Side-chain edits to a minibinder against Halobacillus CheD

The target was the probable chemoreceptor glutamine deamidase CheD from Halobacillus.

Target sequence: MGESLVVDNSIQVQITGLGSCIGLVIYDEHKPITGVAHIMLPFSPGMHVHKEKRSKYADTALLDLVHDMKRKGASVHRLKAKIAGGAQMYPLRTASEDMRVGHRNIRAVKEALKRYSIPLISEDVGGASGRTIRFDPTTKFLHIKKVHEGAFFI

Starting minibinder: MILELDKSEIRDMAIDKKTNKIYFRLSKGDGKTQIYIPNSKKSIEKLKKDNPELYEFFIEMIQ

Folding the sequences together gives this model.
């Protein structure tokens, strides 16, 4: 459903097929500690979220990821973030921007980052194209490949 | 050590010959998340120290 992990600088993490989901990368500027989360939904359904499902919601995933990074030696004031995803793959003829899952995911992740005072360094969000992303912790570059649109770094 | 995966969280693994990296495909997240490490003596020794269960799985795969 969702996925999150914390890695050191020896490990690159790739997420294929991001549609409305968000790939969230948080890294410590000075320590080799990077967290990656694959967020599928904006908000948890409340206090009954099973441990296995917390990683798919922006609110619980970011809380858990920051906690885990701190336990491994990261410092919250050194954290920086990059995000990608949140596309609307299929146009909704009557839906407002606020009702689209991709748009809601973008807003929820940004709100959670603000809550922790984690600067969002770069982003490639929204639009109508699926994305494959790969993060290299040594360069801090996030490689983005958009379906039928080419690739670039942020 | 940072990598905290056991083999129940790994769907498969292989060597990507084009990039010469070892990849692990995770069993969660609809199988869409992969991690990559260099196919080098240093990285394999780090895998052995950090996750001996996964190291044994890797060794079986290359034999």
């Amino acid at each position: 459903m969702g996925e999150s992990l914390v890695v050191d600088n020896s490990i690159q993490v790739q997420i294929t097929g991001l549609g409305s989901c968000i790939g969230l990368v948080i890294y410590d500027e000075h320590k080799p500690i990077t967290g990656v989360a694959h967020i599928m939904l904006p908000f948890s359904p409340g206090m009954h979220v099973h441990k296995e499902k917390r990683s798919k919601y922006a609110d619980t995933a970011l809380l858990d990821l920051v906690h885990d990074m701190k336990r491994k030696g990261a410092s919250v004031h050194r954290l920086k973030a990059k995000i990608a995803g949140g596309a609307q793959m299929y146009p909704l003829r009557t839906a407002s921007e606020d009702m689209r899952v991709g748009h809601r995911n973008i807003r929820a992740v940004k709100e959670a980052l603000k809550r922790y005072s984690i600067p969002l360094i770069s982003e490639d969000v929204g639009g109508a194209s699926g994305r494959t992303i790969r993060f290299d912790p040594t360069t801090k570059f996030l490689h983005i490949k958009k379906v039928h649109e080419g690739a670039f770094f942020i | 050590m940072i990598l905290e995966l056991d083999k129940s969280e790994i769907r498969d693994m292989a060597i990507d010959k084009k990039t010469n990296k070892i990849y692990f495909r995770l069993s969660k997240g609809d199988g869409k998340t992969q991690i990559y490490i260099p196919n080098s003596k240093k990285s394999i020794e780090k895998l052995k120290k950090d996750n001996p269960e996964l190291y044994e799985f890797f060794i079986e795969m290359i034999q």

All structures and binding outcomes described here were predicted by computation, and none was measured.

The first mutant was Glu4Asn + Leu26Phe + Lys28Glu + Tyr36Phe. Binder loop residue Glu4 had formed a salt bridge with target Lys72, Leu26 and Lys28 had rested against target Glu3, and Tyr36 had paired its backbone with target Gln12 while touching Gln14. The mutant underperformed the starting design in silico. It could not be placed reliably on the target. Losing the salt bridge and bringing an acid near Glu3 were both plausible costs, but neither was isolated.

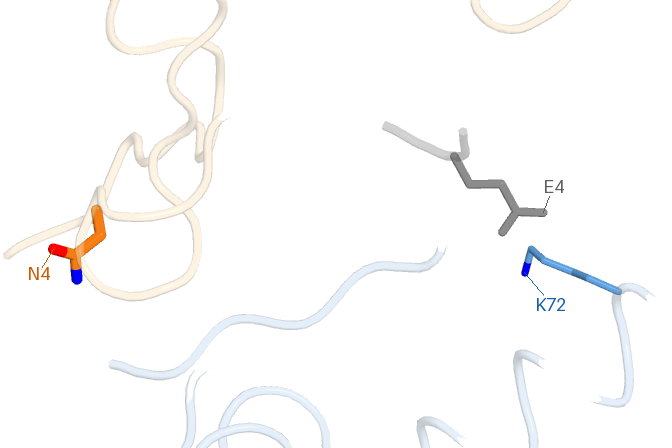
Glu4Asn, overlaid on the earlier pose near target Lys72, with the old side chain in gray, the new one in orange and target residues in blue. The close-ups each come from a single predicted structure, whose polar contacts are dashed; the description keeps to bonds found in a majority of the models.

Thr19Glu changed a binder loop residue that had made no lasting contact with the target. The calculation strongly favored it, and it became the running best. Glu19 formed a salt bridge with Arg134 on a target strand. The longer, negatively charged side chain probably reached a positive partner that threonine had left unused.

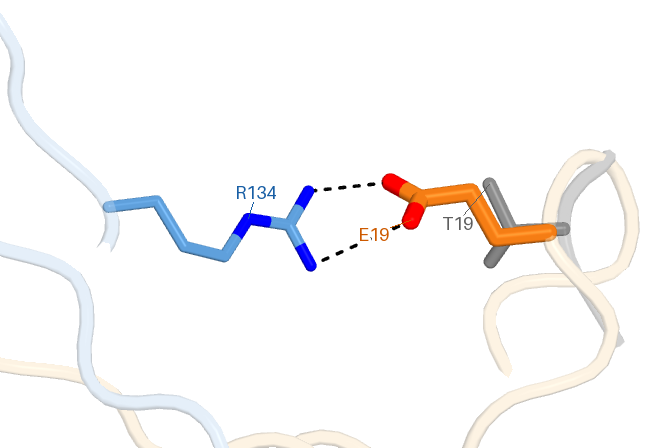
Thr19Glu beside target Arg134.

Met1Phe + Ile2Gln + Glu4Trp + Gln34Val altered the binder's N-terminal loop and third strand. Met1 had touched target Ile11, Ile2 had lain against Val6, Val7, Asp8 and Lys72, and Glu4 had formed salt bridges with Arg71 and Lys72. Gln34 had bonded to target Gln14 through both backbone and side chain. This mutant underperformed the running best by a wide margin in silico. Phe1 touched Asp8 and Ile11, but Gln2 only grazed Asp8, Trp4 met Lys72 without a compensating charge, and Val34 kept just the backbone pairing. The loss of nonpolar packing and salt bridges at the N-terminus may have contributed.

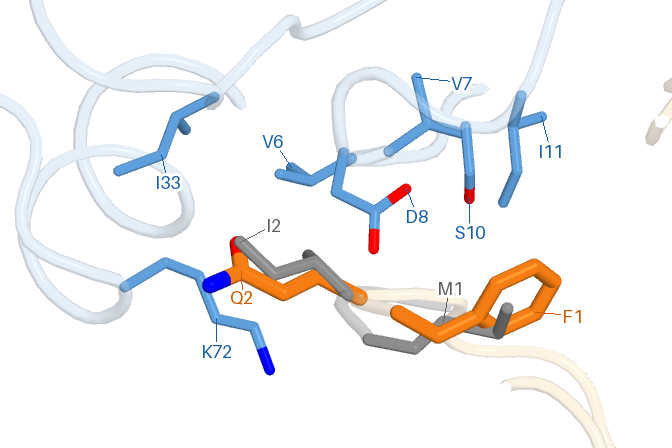
Ile2Gln and Met1Phe among target Val6, Val7, Asp8, Ile11 and Lys72.

Ile2Phe placed an aromatic ring where the binder's isoleucine had met target Val6, Val7, Asp8 and Lys72. The calculation had no clear preference, and Ile2 stayed. Phe2 gave up Val6 but kept the other contacts, including a backbone hydrogen bond to Asp8, suggesting that the site accepted more than one hydrophobic shape.

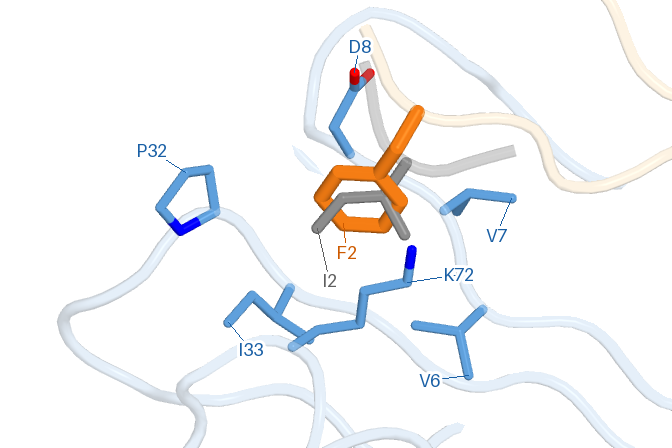
Ile2Phe near target Val6, Val7, Asp8 and Lys72.

The next mutant combined Ile2Gln + Leu3Met + Leu5Tyr + Lys32Ile, all in binder loops. Ile2 had occupied the site around target Val7, Leu3 had touched Ile11, and Leu5 had had no regular partner. Lys32 had paired its backbone with target Thr16 and leaned on His38. The combination was heavily disfavored by the calculation. No dependable binding arrangement emerged. Glutamine at position 2 had now appeared in two poor mutants, although other edits accompanied it each time.

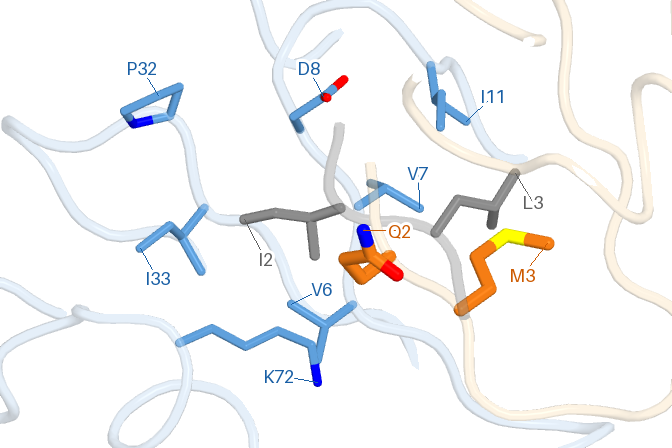
Ile2Gln and Leu3Met, overlaid on the earlier pose near target Val6, Val7, Asp8 and Ile11.

Asp30Lys reversed the charge of a binder loop residue that had only brushed target Glu3. The mutant performed about as well as the running best in silico and was not kept. Lys30 found no stable partner, and binder Thr33 lost a hydrogen bond to Glu3. Neither that bond nor the charge at position 30 seemed to matter much.

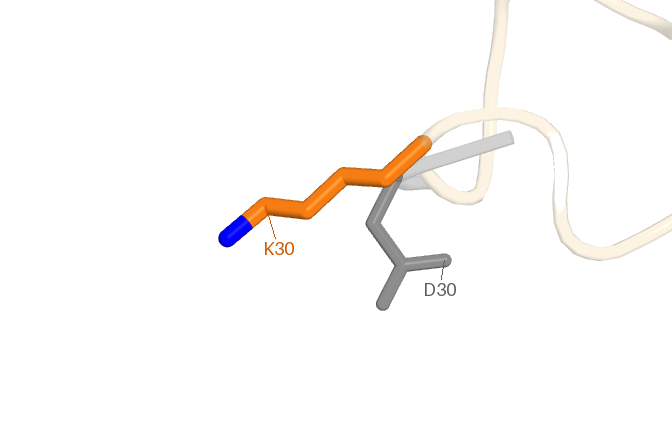
Asp30Lys, with no target residue close enough to be drawn.

In Met1Lys, a charged side chain replaced the binder methionine that had rested on target Ile11. The calculation disfavored the edit. The binder adopted a different pose, in which Lys1 made a backbone hydrogen bond with target Gln12. Lysine was probably a poorer neighbor for the nonpolar Ile11, though the rearrangement made a local explanation uncertain.

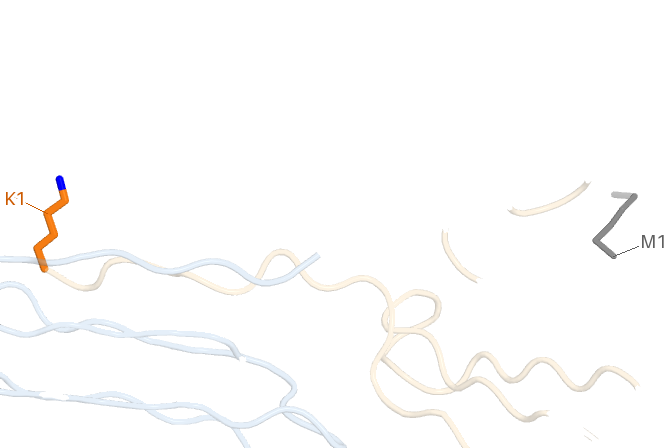
Met1Lys, with the old binder overlaid on the new pose and no target residue within drawing range.

Thr33Asp + Gln34Pro + Ile35Val + Ile37Phe rewrote much of the binder's third strand. Thr33 had been hydrogen-bonded to target Glu3, Gln34 had paired with Gln14, and both isoleucines had pressed against Ile11. In silico, the mutant underperformed severely. Its position on the target could not be predicted with confidence. Proline lacks the amide hydrogen used in strand pairing and was a likely culprit, but the acid near Glu3 and the altered shapes around Ile11 could also have hurt.

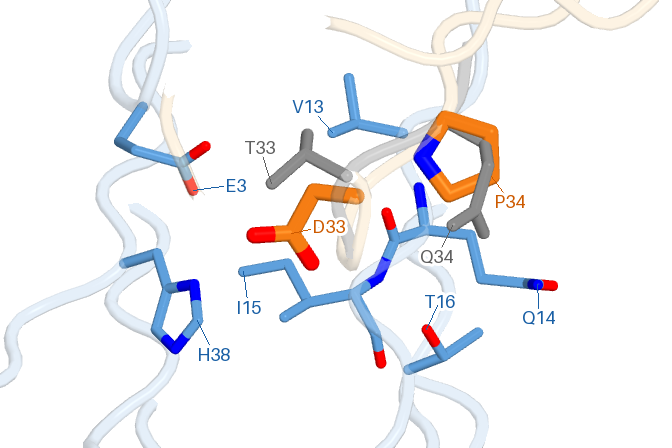
Gln34Pro and Thr33Asp, overlaid on the earlier pose near target Glu3, Gln14 and Thr16.

Lys32Arg exchanged basic residues at the binder loop position that had paired with target Thr16 and touched His38. The predicted outcome was essentially unchanged, so Lys32 remained. Arg32 preserved the pairing, lay against Thr16 in place of His38 and added a hydrogen bond to the backbone of Gly17. The main-chain interaction, which either residue could supply, may have been what counted.

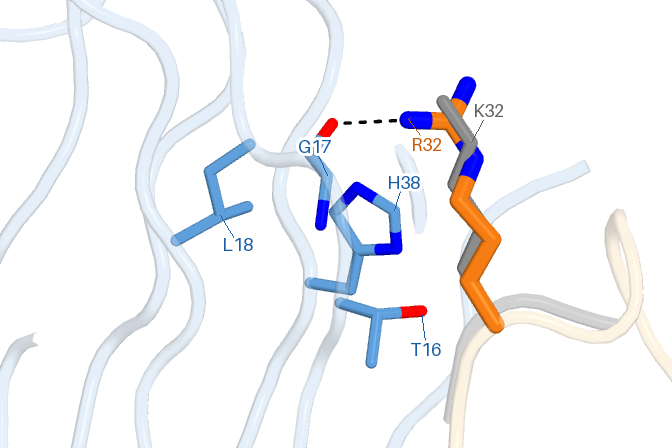
Lys32Arg beside target Thr16, Gly17 and His38.

Glu19Phe put an aromatic ring in place of the binder glutamate that had been paired with target Arg134. The calculation strongly disfavored it. Phe19 made no persistent contact with the target. Although aromatic rings can stack on arginine, this one apparently offered no substitute for the salt bridge.

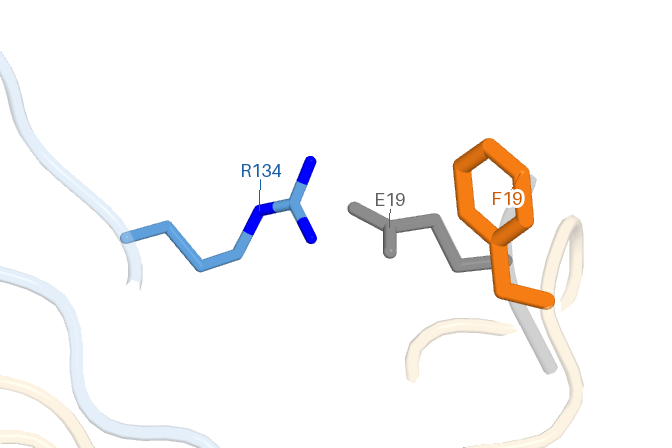
Glu19Phe near target Arg134.

Ile35Tyr enlarged a residue of the binder's third strand that had sat against target Ile11. This mutant underperformed markedly in silico. The pose changed, and Tyr35 was left without a consistent target contact. The long phenolic side chain probably did not fit the space that isoleucine had filled beside the paired strands.

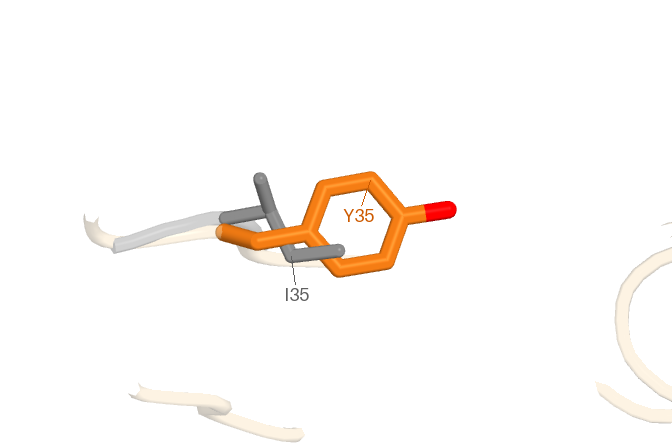
Ile35Tyr, with the old binder overlaid on the new pose and no target residue near enough to show.

With Glu19Leu, the binder's salt-bridge partner for target Arg134 became an aliphatic residue of similar size. The result was strongly disfavored by the calculation. Leu19 did not engage the target. Since threonine, phenylalanine and leucine had all fallen far short of glutamate, the carboxylate seemed to matter more than bulk.

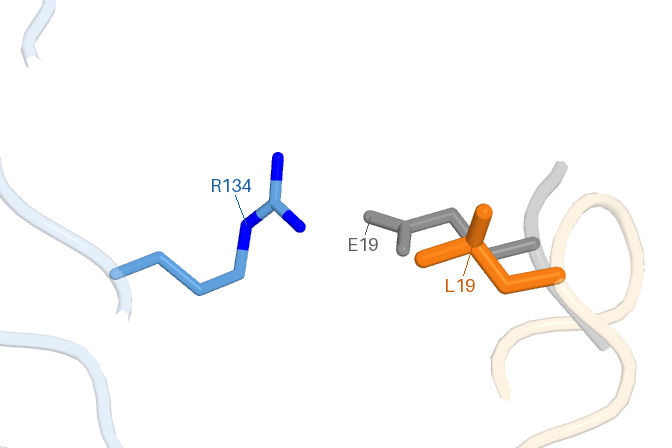
Glu19Leu near target Arg134.

Gln34Lys changed the residue in the binder's third strand that had bonded to target Gln14 through both backbone and side chain. It outperformed the running best in silico and took its place. Lys34 retained only the backbone pairing, so the side-chain hydrogen bond was evidently dispensable. The contacts did not explain the gain.

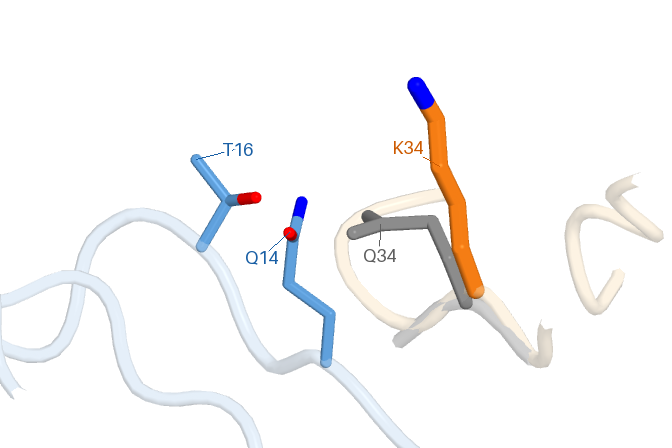
Gln34Lys beside target Gln14 and Thr16.

Asp30Asn removed the charge from a binder loop residue that now lay in marginal contact with target Met1. The calculation rated it about level with the running best, which was retained. Asn30 had no steady partner, and binder Lys28 slipped off target Glu3. As with lysine at position 30, the indifference suggested a peripheral site.

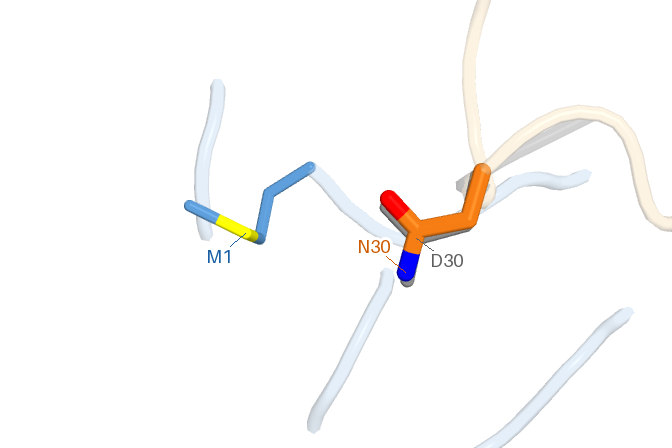
Asp30Asn near target Met1.

Arg11Glu + Met13Pro + Glu19Lys + Lys21Leu followed. Arg11 and Met13, in the binder's first strand, had made no sustained target contact. Glu19 had held the salt bridge to target Arg134, and Lys21, in the second strand, had bonded to target Gln12 while lying near the like charge of Arg134. The mutant underperformed greatly in silico. Leu21 just grazed Arg134, and the other new residues found no partner. Losing the acid at position 19 may have been enough, given the single edits there, though proline could also have disturbed the binder's own sheet.

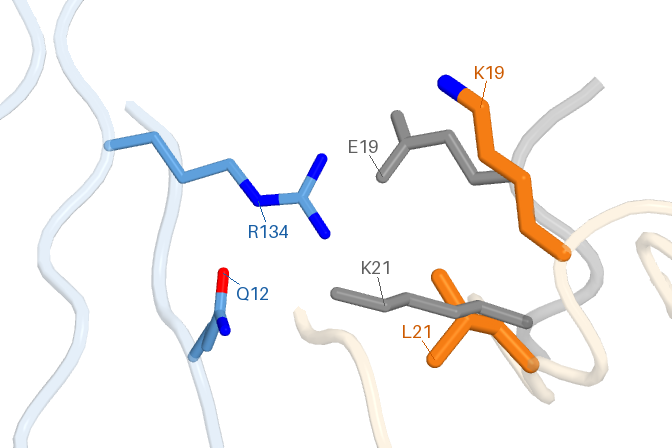
Lys21Leu and Glu19Lys near target Gln12 and Arg134.

Another mutant carried Ile2Met + Asp30Asn + Thr33Ile + Ser43Met. Binder Ile2 had contacted target Val6, Val7 and Asp8, Asp30 had brushed target Met1, and Thr33 had touched and hydrogen-bonded to Glu3. Ser43, in the binder's first helix, had had no regular partner. The calculation favored this mutant, and all four edits passed into the running best. Ile33 now packed against target Ile15 and Met43 reached Ser10, while Met2 kept only Asp8 and Asn30 remained free. Asp30Asn had been neutral alone, so the new packing at positions 33 and 43 was a plausible source of the gain, although neither edit was tested separately.

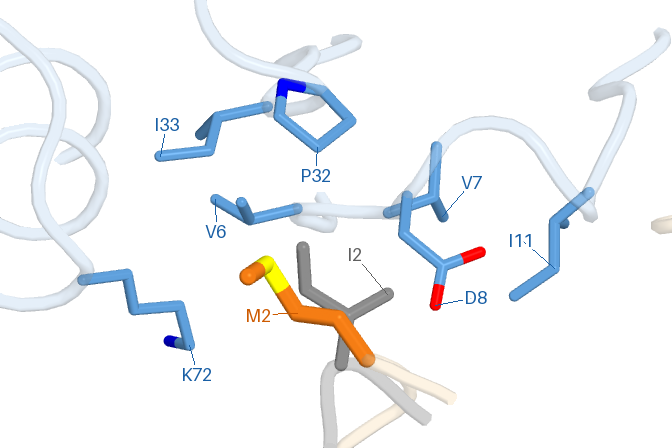
Ile2Met among target Val6, Val7, Asp8, Ile11 and Lys72.

Met1Tyr + Leu3Phe + Glu4Asp + Ile33Met was built on that design. Binder Met1 had lightly touched target Asp8, Leu3 had rested on Ile11, Glu4 had bridged to Arg71 and Lys72, and Ile33 had met Ile15. The mutant was disfavored by the calculation. Tyr1 lay against Lys72, Phe3 stayed on Ile11, and Met33 touched Val13 as well as Ile15. The shorter Asp4 kept the salt bridge to Lys72 but lost Arg71, one possible cost among the simultaneous changes.

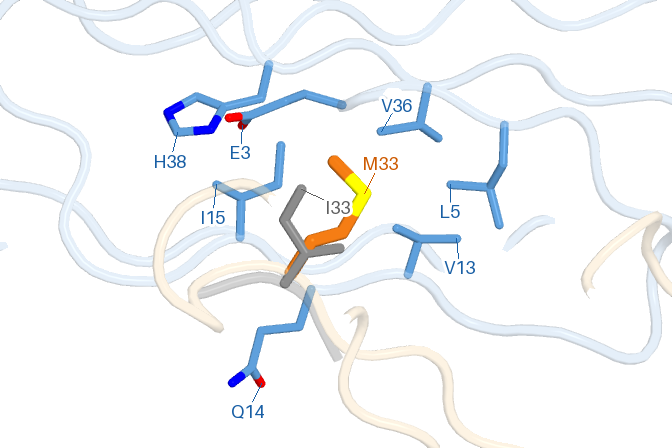
Ile33Met beside target Val13, Gln14 and Ile15.

Tyr36Phe removed the hydroxyl from a residue of the binder's third strand that had paired with target Gln12 and lain across Gln14 and Arg134. The mutant neither outperformed nor underperformed appreciably in silico, and tyrosine was kept. Phe36 reproduced all these contacts, implying that the ring and backbone did the work. This also made the edit a less likely cause of the first mutant's decline.

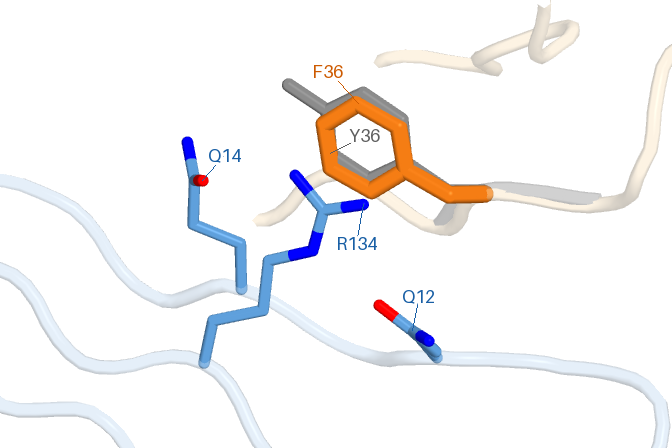
Tyr36Phe beside target Gln12, Gln14 and Arg134.

Met2Phe returned to the binder's N-terminal loop, where methionine had touched only target Asp8. The calculation found little to choose between the two, and Met2 stayed. Phe2 spread over target Val6, Val7, Asp8, Ile33 and Lys72 and made a backbone hydrogen bond to Asp8. The broader contact brought no predicted benefit, consistent with a site that tolerated several hydrophobic residues.

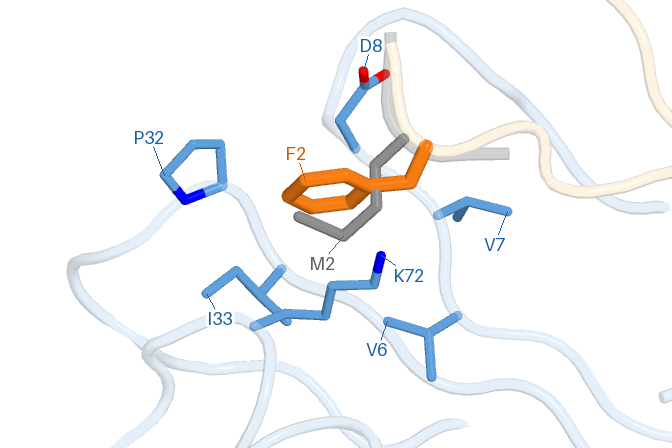
Met2Phe among target Val6, Val7, Asp8, Ile33 and Lys72.

The best design overall thus carried Ile2Met + Thr19Glu + Asp30Asn + Thr33Ile + Gln34Lys + Ser43Met. It far outperformed the starting design in silico, and its interface was predicted with confidence.

Final minibinder: MMLELDKSEIRDMAIDKKENKIYFRLSKGNGKIKIYIPNSKKMIEKLKKDNPELYEFFIEMIQ

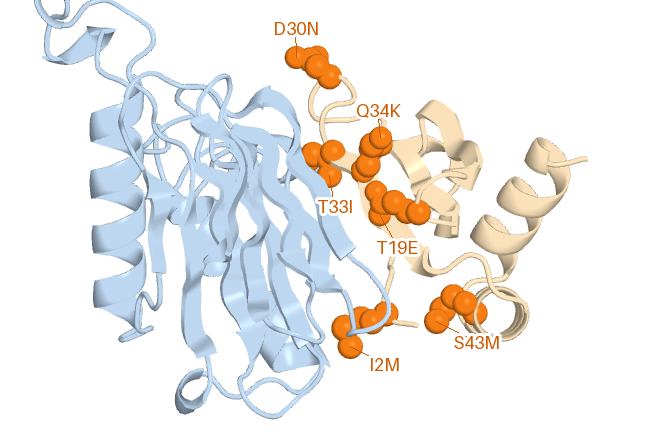
The final complex, with the target in pale blue, the binder in pale orange and the side chains that differ from the start as orange spheres.

Taken together, the predictions favored a binder that laid its backbone along the target's strand, with binder positions 32, 34 and 36 paired to target Thr16, Gln14 and Gln12. Lysine or arginine served at 32, lysine was preferred to glutamine at 34, and tyrosine or phenylalanine served at 36. The favored design covered target Ile11 with binder Leu3, Ile35 and Ile37. It also set Ile33 against target Ile15 and Met43 against target Ser10, although these were supported only as part of a combination.

The clearest predicted preference was for glutamate at binder position 19, opposite target Arg134. Glutamate at position 4, facing target Arg71 and Lys72, also appeared worth keeping, though it was never changed alone. Position 2 accepted isoleucine, methionine or phenylalanine, and position 30 was indifferent to charge. The calculation argued against losing the acid at 19, introducing tyrosine at 35 or placing lysine at 1. On the weaker evidence of combined edits, it also discouraged glutamine at 2 and proline within the binder's strands.